# Design review: a minibinder against a Xanthomonas LprI family protein

A lone tryptophan marked the site, a helical surface where alanines and other nonpolar residues lay among polar and charged side chains. It belonged to the target, a lysozyme inhibitor LprI family protein from Xanthomonas. All structures and binding effects here were model predictions, and experiments might show otherwise.

Target sequence: MDLATTAQSNACWTKEVAQSQAHLNDYLQAARTRALTDFGLSADAFDAAQAAWRTYSERQCGNVRVLWGTASVALAKAASCRVDLNDQRSHDLWKSYLTYADRTPSIMPEPALRSGK

Starting minibinder, 83 residues: QNLYDRMDESDKLWLIFLMVLVVKENAKEAGVKLSKKELMKAVKSFFQMYLFPEEYDPDDPEKPLSSEEFEKLYNKALKKFGQ

Predicted starting complex, target first:
């Protein structure tokens, strides 16, 4: 209880990370469907690009944690890094796969970019 | 639908590893030493609190995720990220 409570007090960004991961997964599912059905992209090509992005994002935010040193600030910065990369990826997928060249409304809403980047 | 069901496994593993680091840092700051079993239990409570916000009950921290199911994810997370 006490350690979970302490982690809870340091962990407001934890909810933001999980929300951004779930949100990205929603856009991924829709983007993959559109890519395969409307653009003729192979599942292997789509999935390989996502896997490469995932490896990059995990390594980048691991490096951010190391850059900020020890203690809670480094963990908060790694979390912020993850949210920022997830939000940017959601937006990139939306732009690439979930819009139309004309004024037809997009398949999903334009995702917000939550951080000030 | 809860956040757990909306996340893929790799996302869950990354988040679990981050939570391990948080709990370890908090224990160090509090001057508390945790066994491996105590650490896993603390991380499980933390994980359930945020990923199952409507189902998690602090008075019954063994639910909604079974200890067996969580331990599988926890061990995978430590293996993937715990170098």
């Amino acid at each position: 209880m006490d350690l979970a409570t302490t982690a809870q007090s340091n962990a407001c960004w934890t909810k933001e990370v999980a929300q951004s991961q779930a949100h990205l997964n929603d856009y991924l599912q829709a983007a993959r469907t559109r890519a395969l059905t409307d653009f003729g992209l192979s599942a292997d090509a789509f999935d390989a690009a996502q896997a490469a992005w995932r490896t990059y994002s995990e390594r980048q935010c691991g490096n951010v944690r190391v850059l900020w040193g020890t203690a809670s600030v480094a963990l908060a910065k790694a979390a912020s890094c993850r949210v920022d990369l997830n939000d940017q990826r959601s937006h990139d997928l939306w732009k690439s796969y979930l819009t139309y060249a004309d004024r037809t409304p997009s398949i999903m809403p334009e995702p917000a970019l939550r951080s000030g980047k | 639908q809860n956040l757990y069901d909306r996340m893929d496994e790799s996302d869950k593993l990354w988040l679990i590893f981050l939570m391990v680091l948080v709990v370890k840092e908090n224990a160090k700051e509090a001057g508390v030493k945790l066994s491996k079993k105590e650490l896993m239990k603390a991380v499980k409570s933390f994980f359930q609190m945020y990923l199952f916000p409507e189902e998690y009950d602090p008075d019954d921290p063994e639910k909604p995720l079974s200890s067996e199911e969580f331990e599988k994810l926890y061990n995978k997370a430590l293996k993937k990220f715990g170098q």

Each candidate was built on and compared with the incumbent, the best design up to that point.

## 1. K63Y

For this binder, K63Y was predicted to be binding-neutral. Neither lysine nor tyrosine made lasting contact with the target from this loop position, which probably explained the indifference. The starting design remained the incumbent.

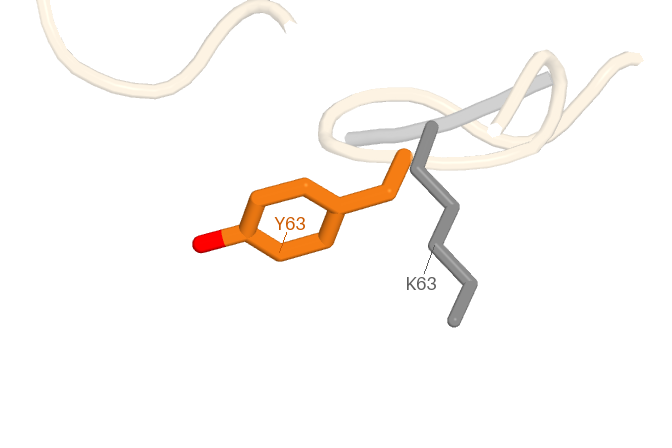
Binder substitution K63Y, with the old side chain gray and the new one orange; target residues, blue in close-ups, were too distant to draw here. Only one of the repeated predictions is pictured each time, with dashes for its possible hydrogen bonds; the description keeps to bonds found in a majority of the models.

## 2. L18F/S45I/F46L

The computed binding outcome for L18F/S45I/F46L, relative to the incumbent, was a gain. In the binder's first helix, Leu18 had rested against target Trp13 and Leu75, whereas Phe18 met target Thr14, Leu75 and Ala79. In the second helix, position 45 stayed out of contact, and Leu46 gave up the hold Phe46 had on target Ala7, Ala11 and Thr14.

The larger ring at position 18 may have filled a mostly nonpolar patch more fully, but no substitution was tested alone. All three were carried forward.

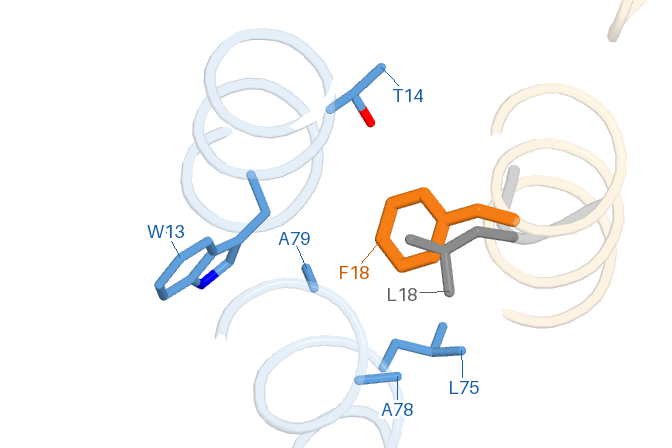
Binder substitution L18F with target Trp13, Thr14, Leu75, Ala78 and Ala79.

## 3. D8E/W14V/Y50R

Carrying D8E/W14V/Y50R, the binder was predicted to bind far worse than the incumbent. Previously, binder loop residue Asp8 had formed a salt bridge with target Arg54, first-helix Trp14 had lain against target Val17 and Arg82, and second-helix Tyr50 had touched target Thr14 and Lys15.

The candidate could not be placed reliably on the target, so its contacts were unknown. Shrinking a broad indole to valine plausibly left a gap, though the other substitutions could also have contributed. None was kept.

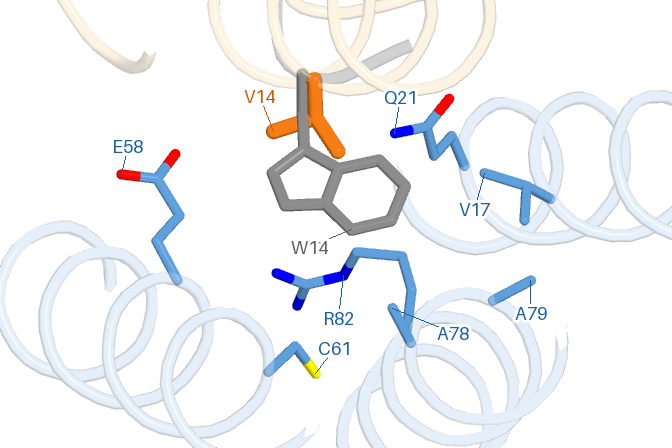
Binder substitution W14V, laid onto the earlier design's pose, with target residues including Val17, Glu58 and Arg82.

## 4. R6E/E25L/L51Y

Introducing R6E/E25L/L51Y sharply lowered the binder's predicted affinity. At binder loop position 6, glutamate preserved the contact with target Ala22 and the backbone hydrogen bond to target Asn25, but lost arginine's salt bridge to target Asp26. Leu25, in the first helix, added target Ala71 to its neighbours. In the second helix, Leu51 had only grazed target Ala18, while Tyr51 pressed against it and hydrogen-bonded to target Thr14.

Placing an acid near target Asp26 and adding bulk at binder position 51 were both possible costs. The incumbent stood.

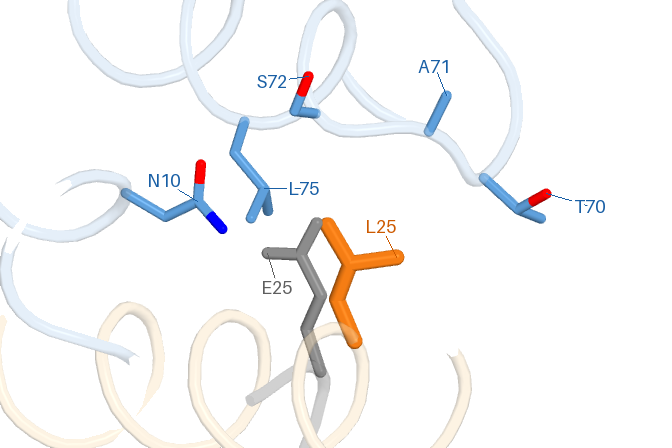
Binder substitution E25L with target Asn10, Thr70, Ala71, Ser72 and Leu75.

## 5. V32I/E54D

Against the target, the V32I/E54D form was predicted to perform better than the incumbent. Both were conservative substitutions in binder loops, without steady target contact before or after. Elsewhere, binder Met7 traded target Ala22 for Ala18. The contacts did not explain the gain. Both substitutions were carried forward.

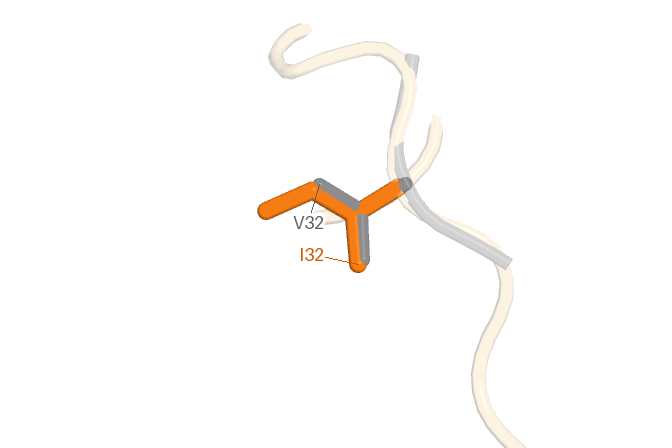
Binder substitution V32I, with no target residue near enough to draw.

## 6. M7W/K80R

The modelled binding outlook for M7W/K80R was negative. In the binder's opening loop, Trp7 touched target Ala18 and Gln21 as methionine had, and in the third helix Arg80 preserved the salt bridge to target Glu58.

Binder Asp8 and Asp11 gained contacts, but binder Leu3 left target Ala18, and binder Arg6 lost target Ala22 and Asn25. The rigid indole may have displaced the loop, although its effect was not separated from that of K80R. Neither was kept.

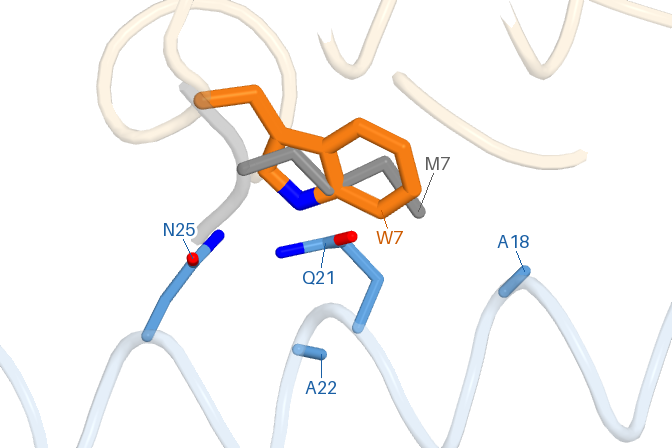
Binder substitution M7W with target Ala18, Gln21, Ala22 and Asn25.

## 7. R6S/S10R

For this binder, R6S/S10R was expected to hinder binding severely. Serine at loop position 6 lost the salt bridge to target Asp26. In the first helix, Arg10 stayed against target Arg54 and added a hydrogen bond to target Thr55 and a salt bridge to target Glu58.

Binder Lys80 meanwhile lost its own bridge to that glutamate. The new arginine thus seemed to take over an existing partner while target Asp26 went unpaired. The incumbent was retained.

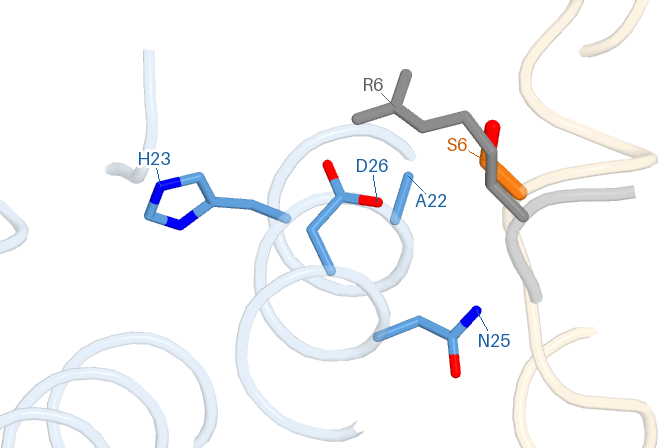
Binder substitution R6S with target Ala22, His23, Asn25 and Asp26.

## 8. Y50V

With the incumbent as the point of comparison, the predicted binding outcome for Y50V was a gain. In the binder's second helix, Tyr50 had touched target Ala11, Thr14 and Lys15 and hydrogen-bonded to the alanine's backbone. Valine kept only the threonine and lysine contacts.

Elsewhere, binder Leu3, Met7 and Leu15 gained contact with target Gln19, Ala22 and Thr14, respectively. A compact side chain may have let the binder settle more closely, outweighing the lost hydrogen bond. Y50V was carried forward.

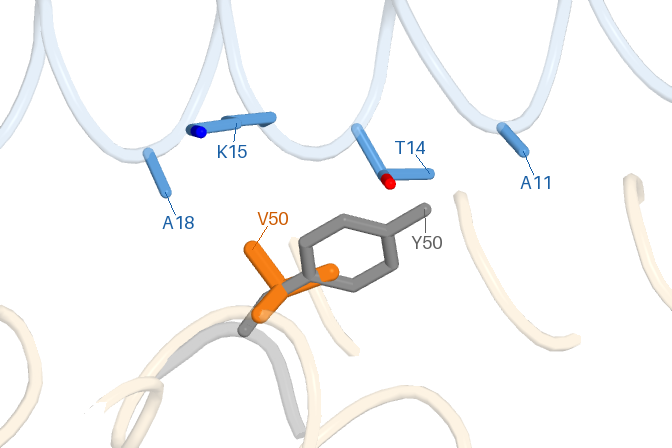
Binder substitution Y50V with target Ala11, Thr14, Lys15 and Ala18.

## 9. L3E

Carrying L3E, the binder was modelled as binding worse than the incumbent. Leu3, in the opening loop, had covered target Ala18 and Gln19. Glutamate formed a salt bridge with target Lys15 and touched target Gln19 and Ala22, but both it and binder Met7 lost target Ala18.

The new charge pair apparently did not repay the lost nonpolar contact, perhaps because charged groups are costly to strip of water. Leucine stayed.

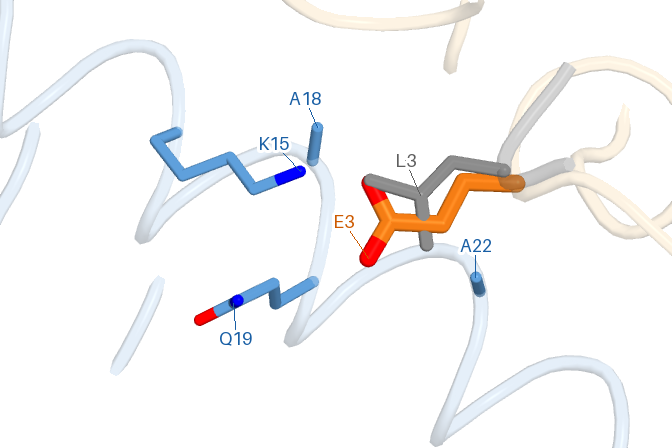
Binder substitution L3E with target Lys15, Ala18, Gln19 and Ala22.

## 10. V22A

Introducing V22A lowered the binder's computed affinity. From the first helix, Val22 had spanned target Asn10 and Leu75, whereas alanine reached only the asparagine. Removing valine's methyl branches probably loosened the nonpolar cover around target Leu75. Valine was retained.

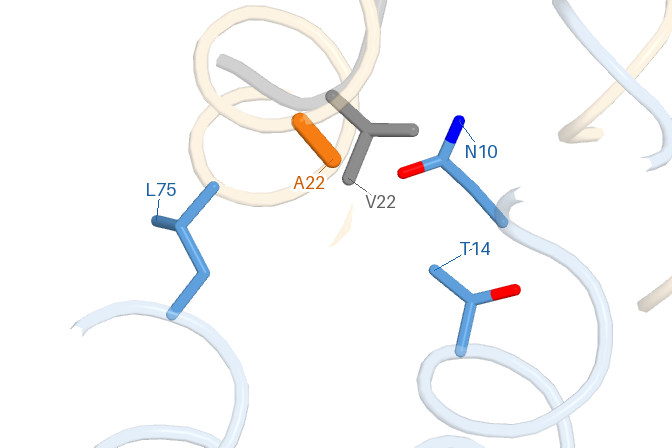
Binder substitution V22A with target Asn10, Thr14 and Leu75.

## 11. L51Y

Against the target, the L51Y form was predicted to perform far worse than the incumbent. Leu51, in the binder's second helix, had merely brushed target Ala18, while tyrosine hydrogen-bonded to target Gln21. However, binder Leu3 came away from target Ala18 and Gln19, and binder Arg6 from target Ala22.

The larger ring may have crowded the opening loop. This suggested that L51Y had also contributed to the loss in candidate 4. It was not kept.

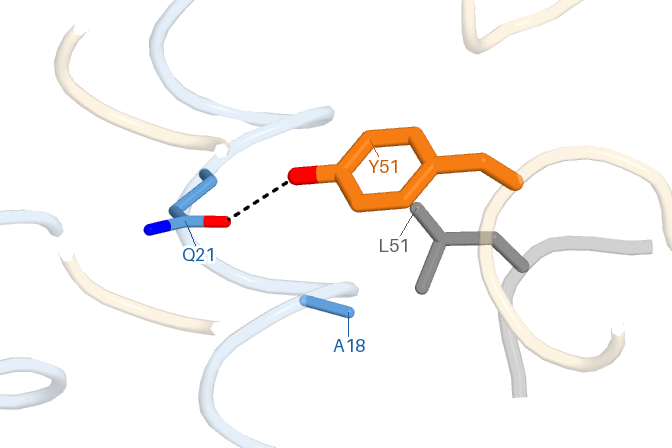
Binder substitution L51Y with target Ala18 and Gln21.

## 12. R6K

The predicted binding outlook for R6K was unfavorable. Lysine reproduced this loop position's contact with target Ala22, backbone hydrogen bond to target Asn25 and salt bridge with target Asp26, so the contacts did not account for the loss. Arginine's longer reach and flat guanidinium group may have suited the carboxylate better. Arginine stayed.

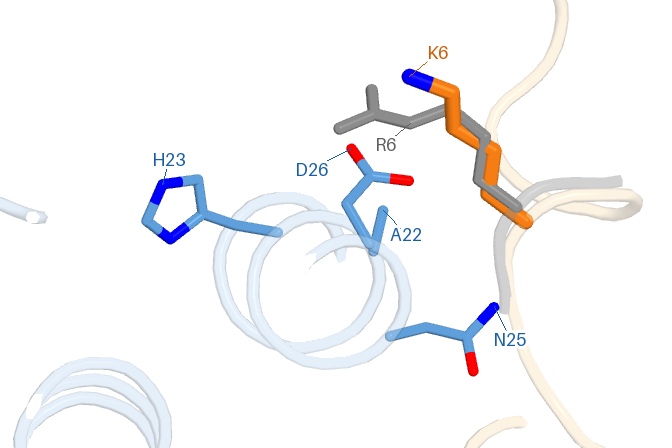
Binder substitution R6K with target Ala22, His23, Asn25 and Asp26.

## 13. L3H/L21Y/E25L

For this binder, L3H/L21Y/E25L was computed to hinder binding greatly. Histidine at loop position 3 exchanged target Ala18 and Gln19 for Ala22. In the first helix, Tyr21 kept leucine's contacts with target Arg65 and Leu75, and Leu25 kept glutamate's contact with the latter.

The retreat from target Ala18 echoed L3E, but the size of the loss could not be assigned to any one substitution. The incumbent stood.

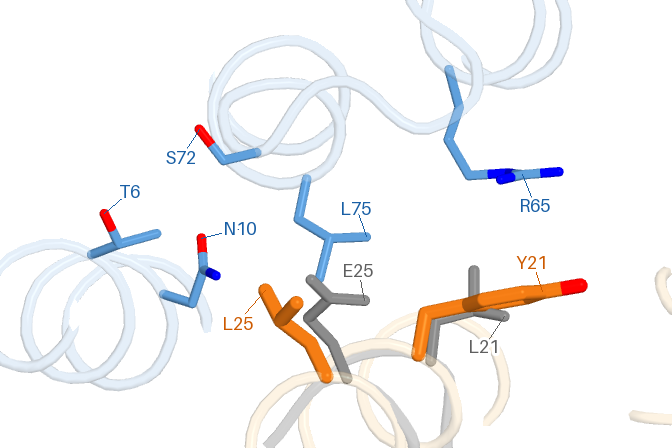
Binder substitutions E25L and L21Y with target Thr6, Asn10, Arg65, Ser72 and Leu75.

## 14. L3D/E25M

The modelled binding outcome for L3D/E25M, compared with the incumbent, was a loss. Aspartate at loop position 3 left target Ala18 and Gln19 for Ala22. In the first helix, Met25 touched target Ser72 as well as Leu75, and binder Asn26 gained a hydrogen bond to target Asn10.

Again a polar replacement for binder Leu3 was a plausible cause, though E25M might have shared responsibility. Neither was kept.

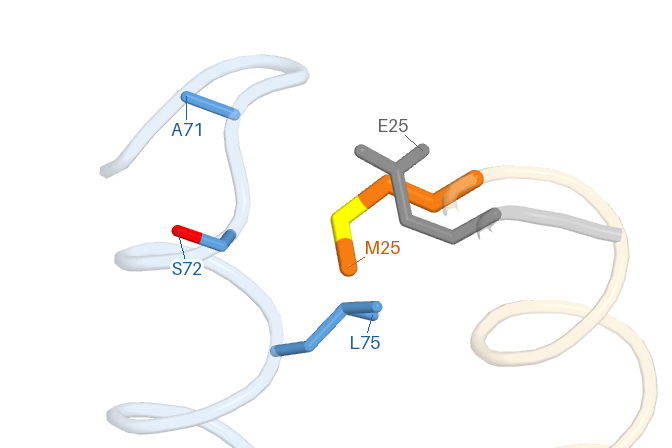
Binder substitution E25M with target Ala71, Ser72 and Leu75.

## 15. M7L

Carrying M7L, the binder was expected to bind less well than the incumbent. Met7 had stretched from the opening loop across target Ala18, Gln21 and Ala22, and leucine lost the first of these. Some contacts formed elsewhere, but binder Leu15 lost target Thr14 and binder Phe18 lost target Trp13, which it had reached in the incumbent.

Together with candidate 6, this suggested that a flexible, unbranched chain fitted here better than a branched or aromatic one. Methionine stayed.

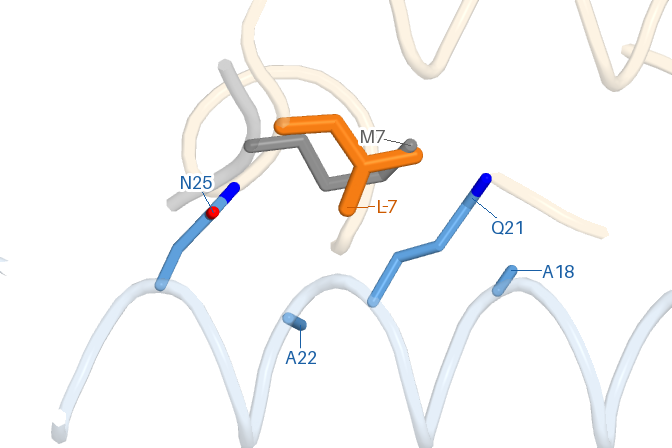
Binder substitution M7L with target Ala18, Gln21, Ala22 and Asn25.

## 16. D8Q

Introducing D8Q left the binder's predicted affinity about the same. Glutamine at this loop position gave up the salt bridge to target Arg54 and only skimmed target Asn25, Leu28 and Arg54. Binder Ser10 gained a hydrogen bond to that arginine and binder Asp11 still paired with it, which may have compensated. The incumbent was unchanged.

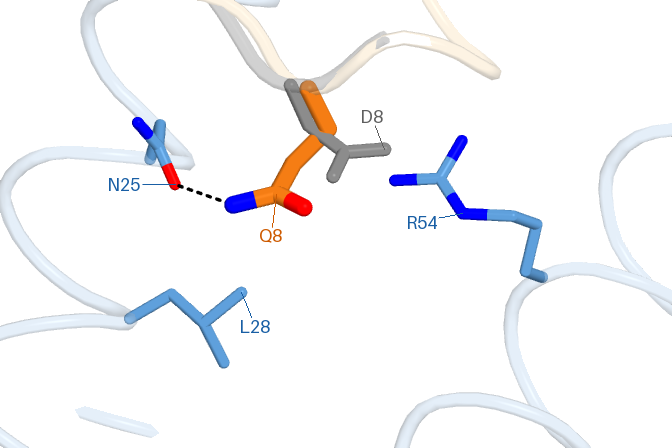
Binder substitution D8Q with target Asn25, Leu28 and Arg54.

## The final design

The best design overall was candidate 8, carrying L18F/V32I/S45I/F46L/Y50V/E54D. It was predicted to bind far better than the start, and its interface was modelled with confidence.

Final sequence: QNLYDRMDESDKLWLIFFMVLVVKENAKEAGIKLSKKELMKAVKILFQMVLFPDEYDPDDPEKPLSSEEFEKLYNKALKKFGQ

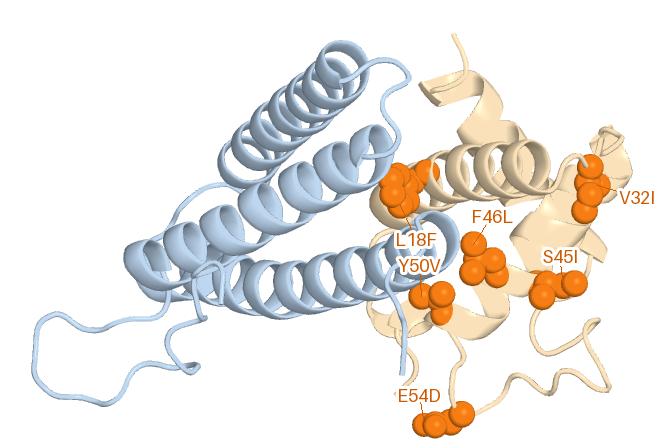
The final complex, with the target pale blue, the binder pale orange and side chains that differ from the start as orange spheres.

## What this target wanted

The predictions favored a nonpolar face on the binder's first helix. Binder Trp14 lay against target Val17 and Arg82, and binder Phe18 against target Trp13, Thr14, Leu75 and Ala79, although neither ring was tested alone. Binder Leu15, Leu21 and Val22 extended that face, with position 22 needing enough bulk to reach target Leu75.

In the opening loop, they favored leucine at position 3 and methionine at 7 over target Ala18, and arginine at 6, even in preference to lysine, opposite target Asp26. Binder Asp11 and Lys80 supplied complementary charges for target Arg54 and Glu58, while position 8 tolerated neutral glutamine. In the second helix, valine at 50 and leucine at 51 were both preferred to tyrosine.

The predictions argued against polar residues at binder position 3, replacing Arg6 or Met7, and trimming Val22. Nonpolar replacements for binder Glu25 appeared only in losing combinations and remained unresolved. Above all, they did not favor adding a hydrogen bond or salt bridge at the expense of the nonpolar fit around target Ala18.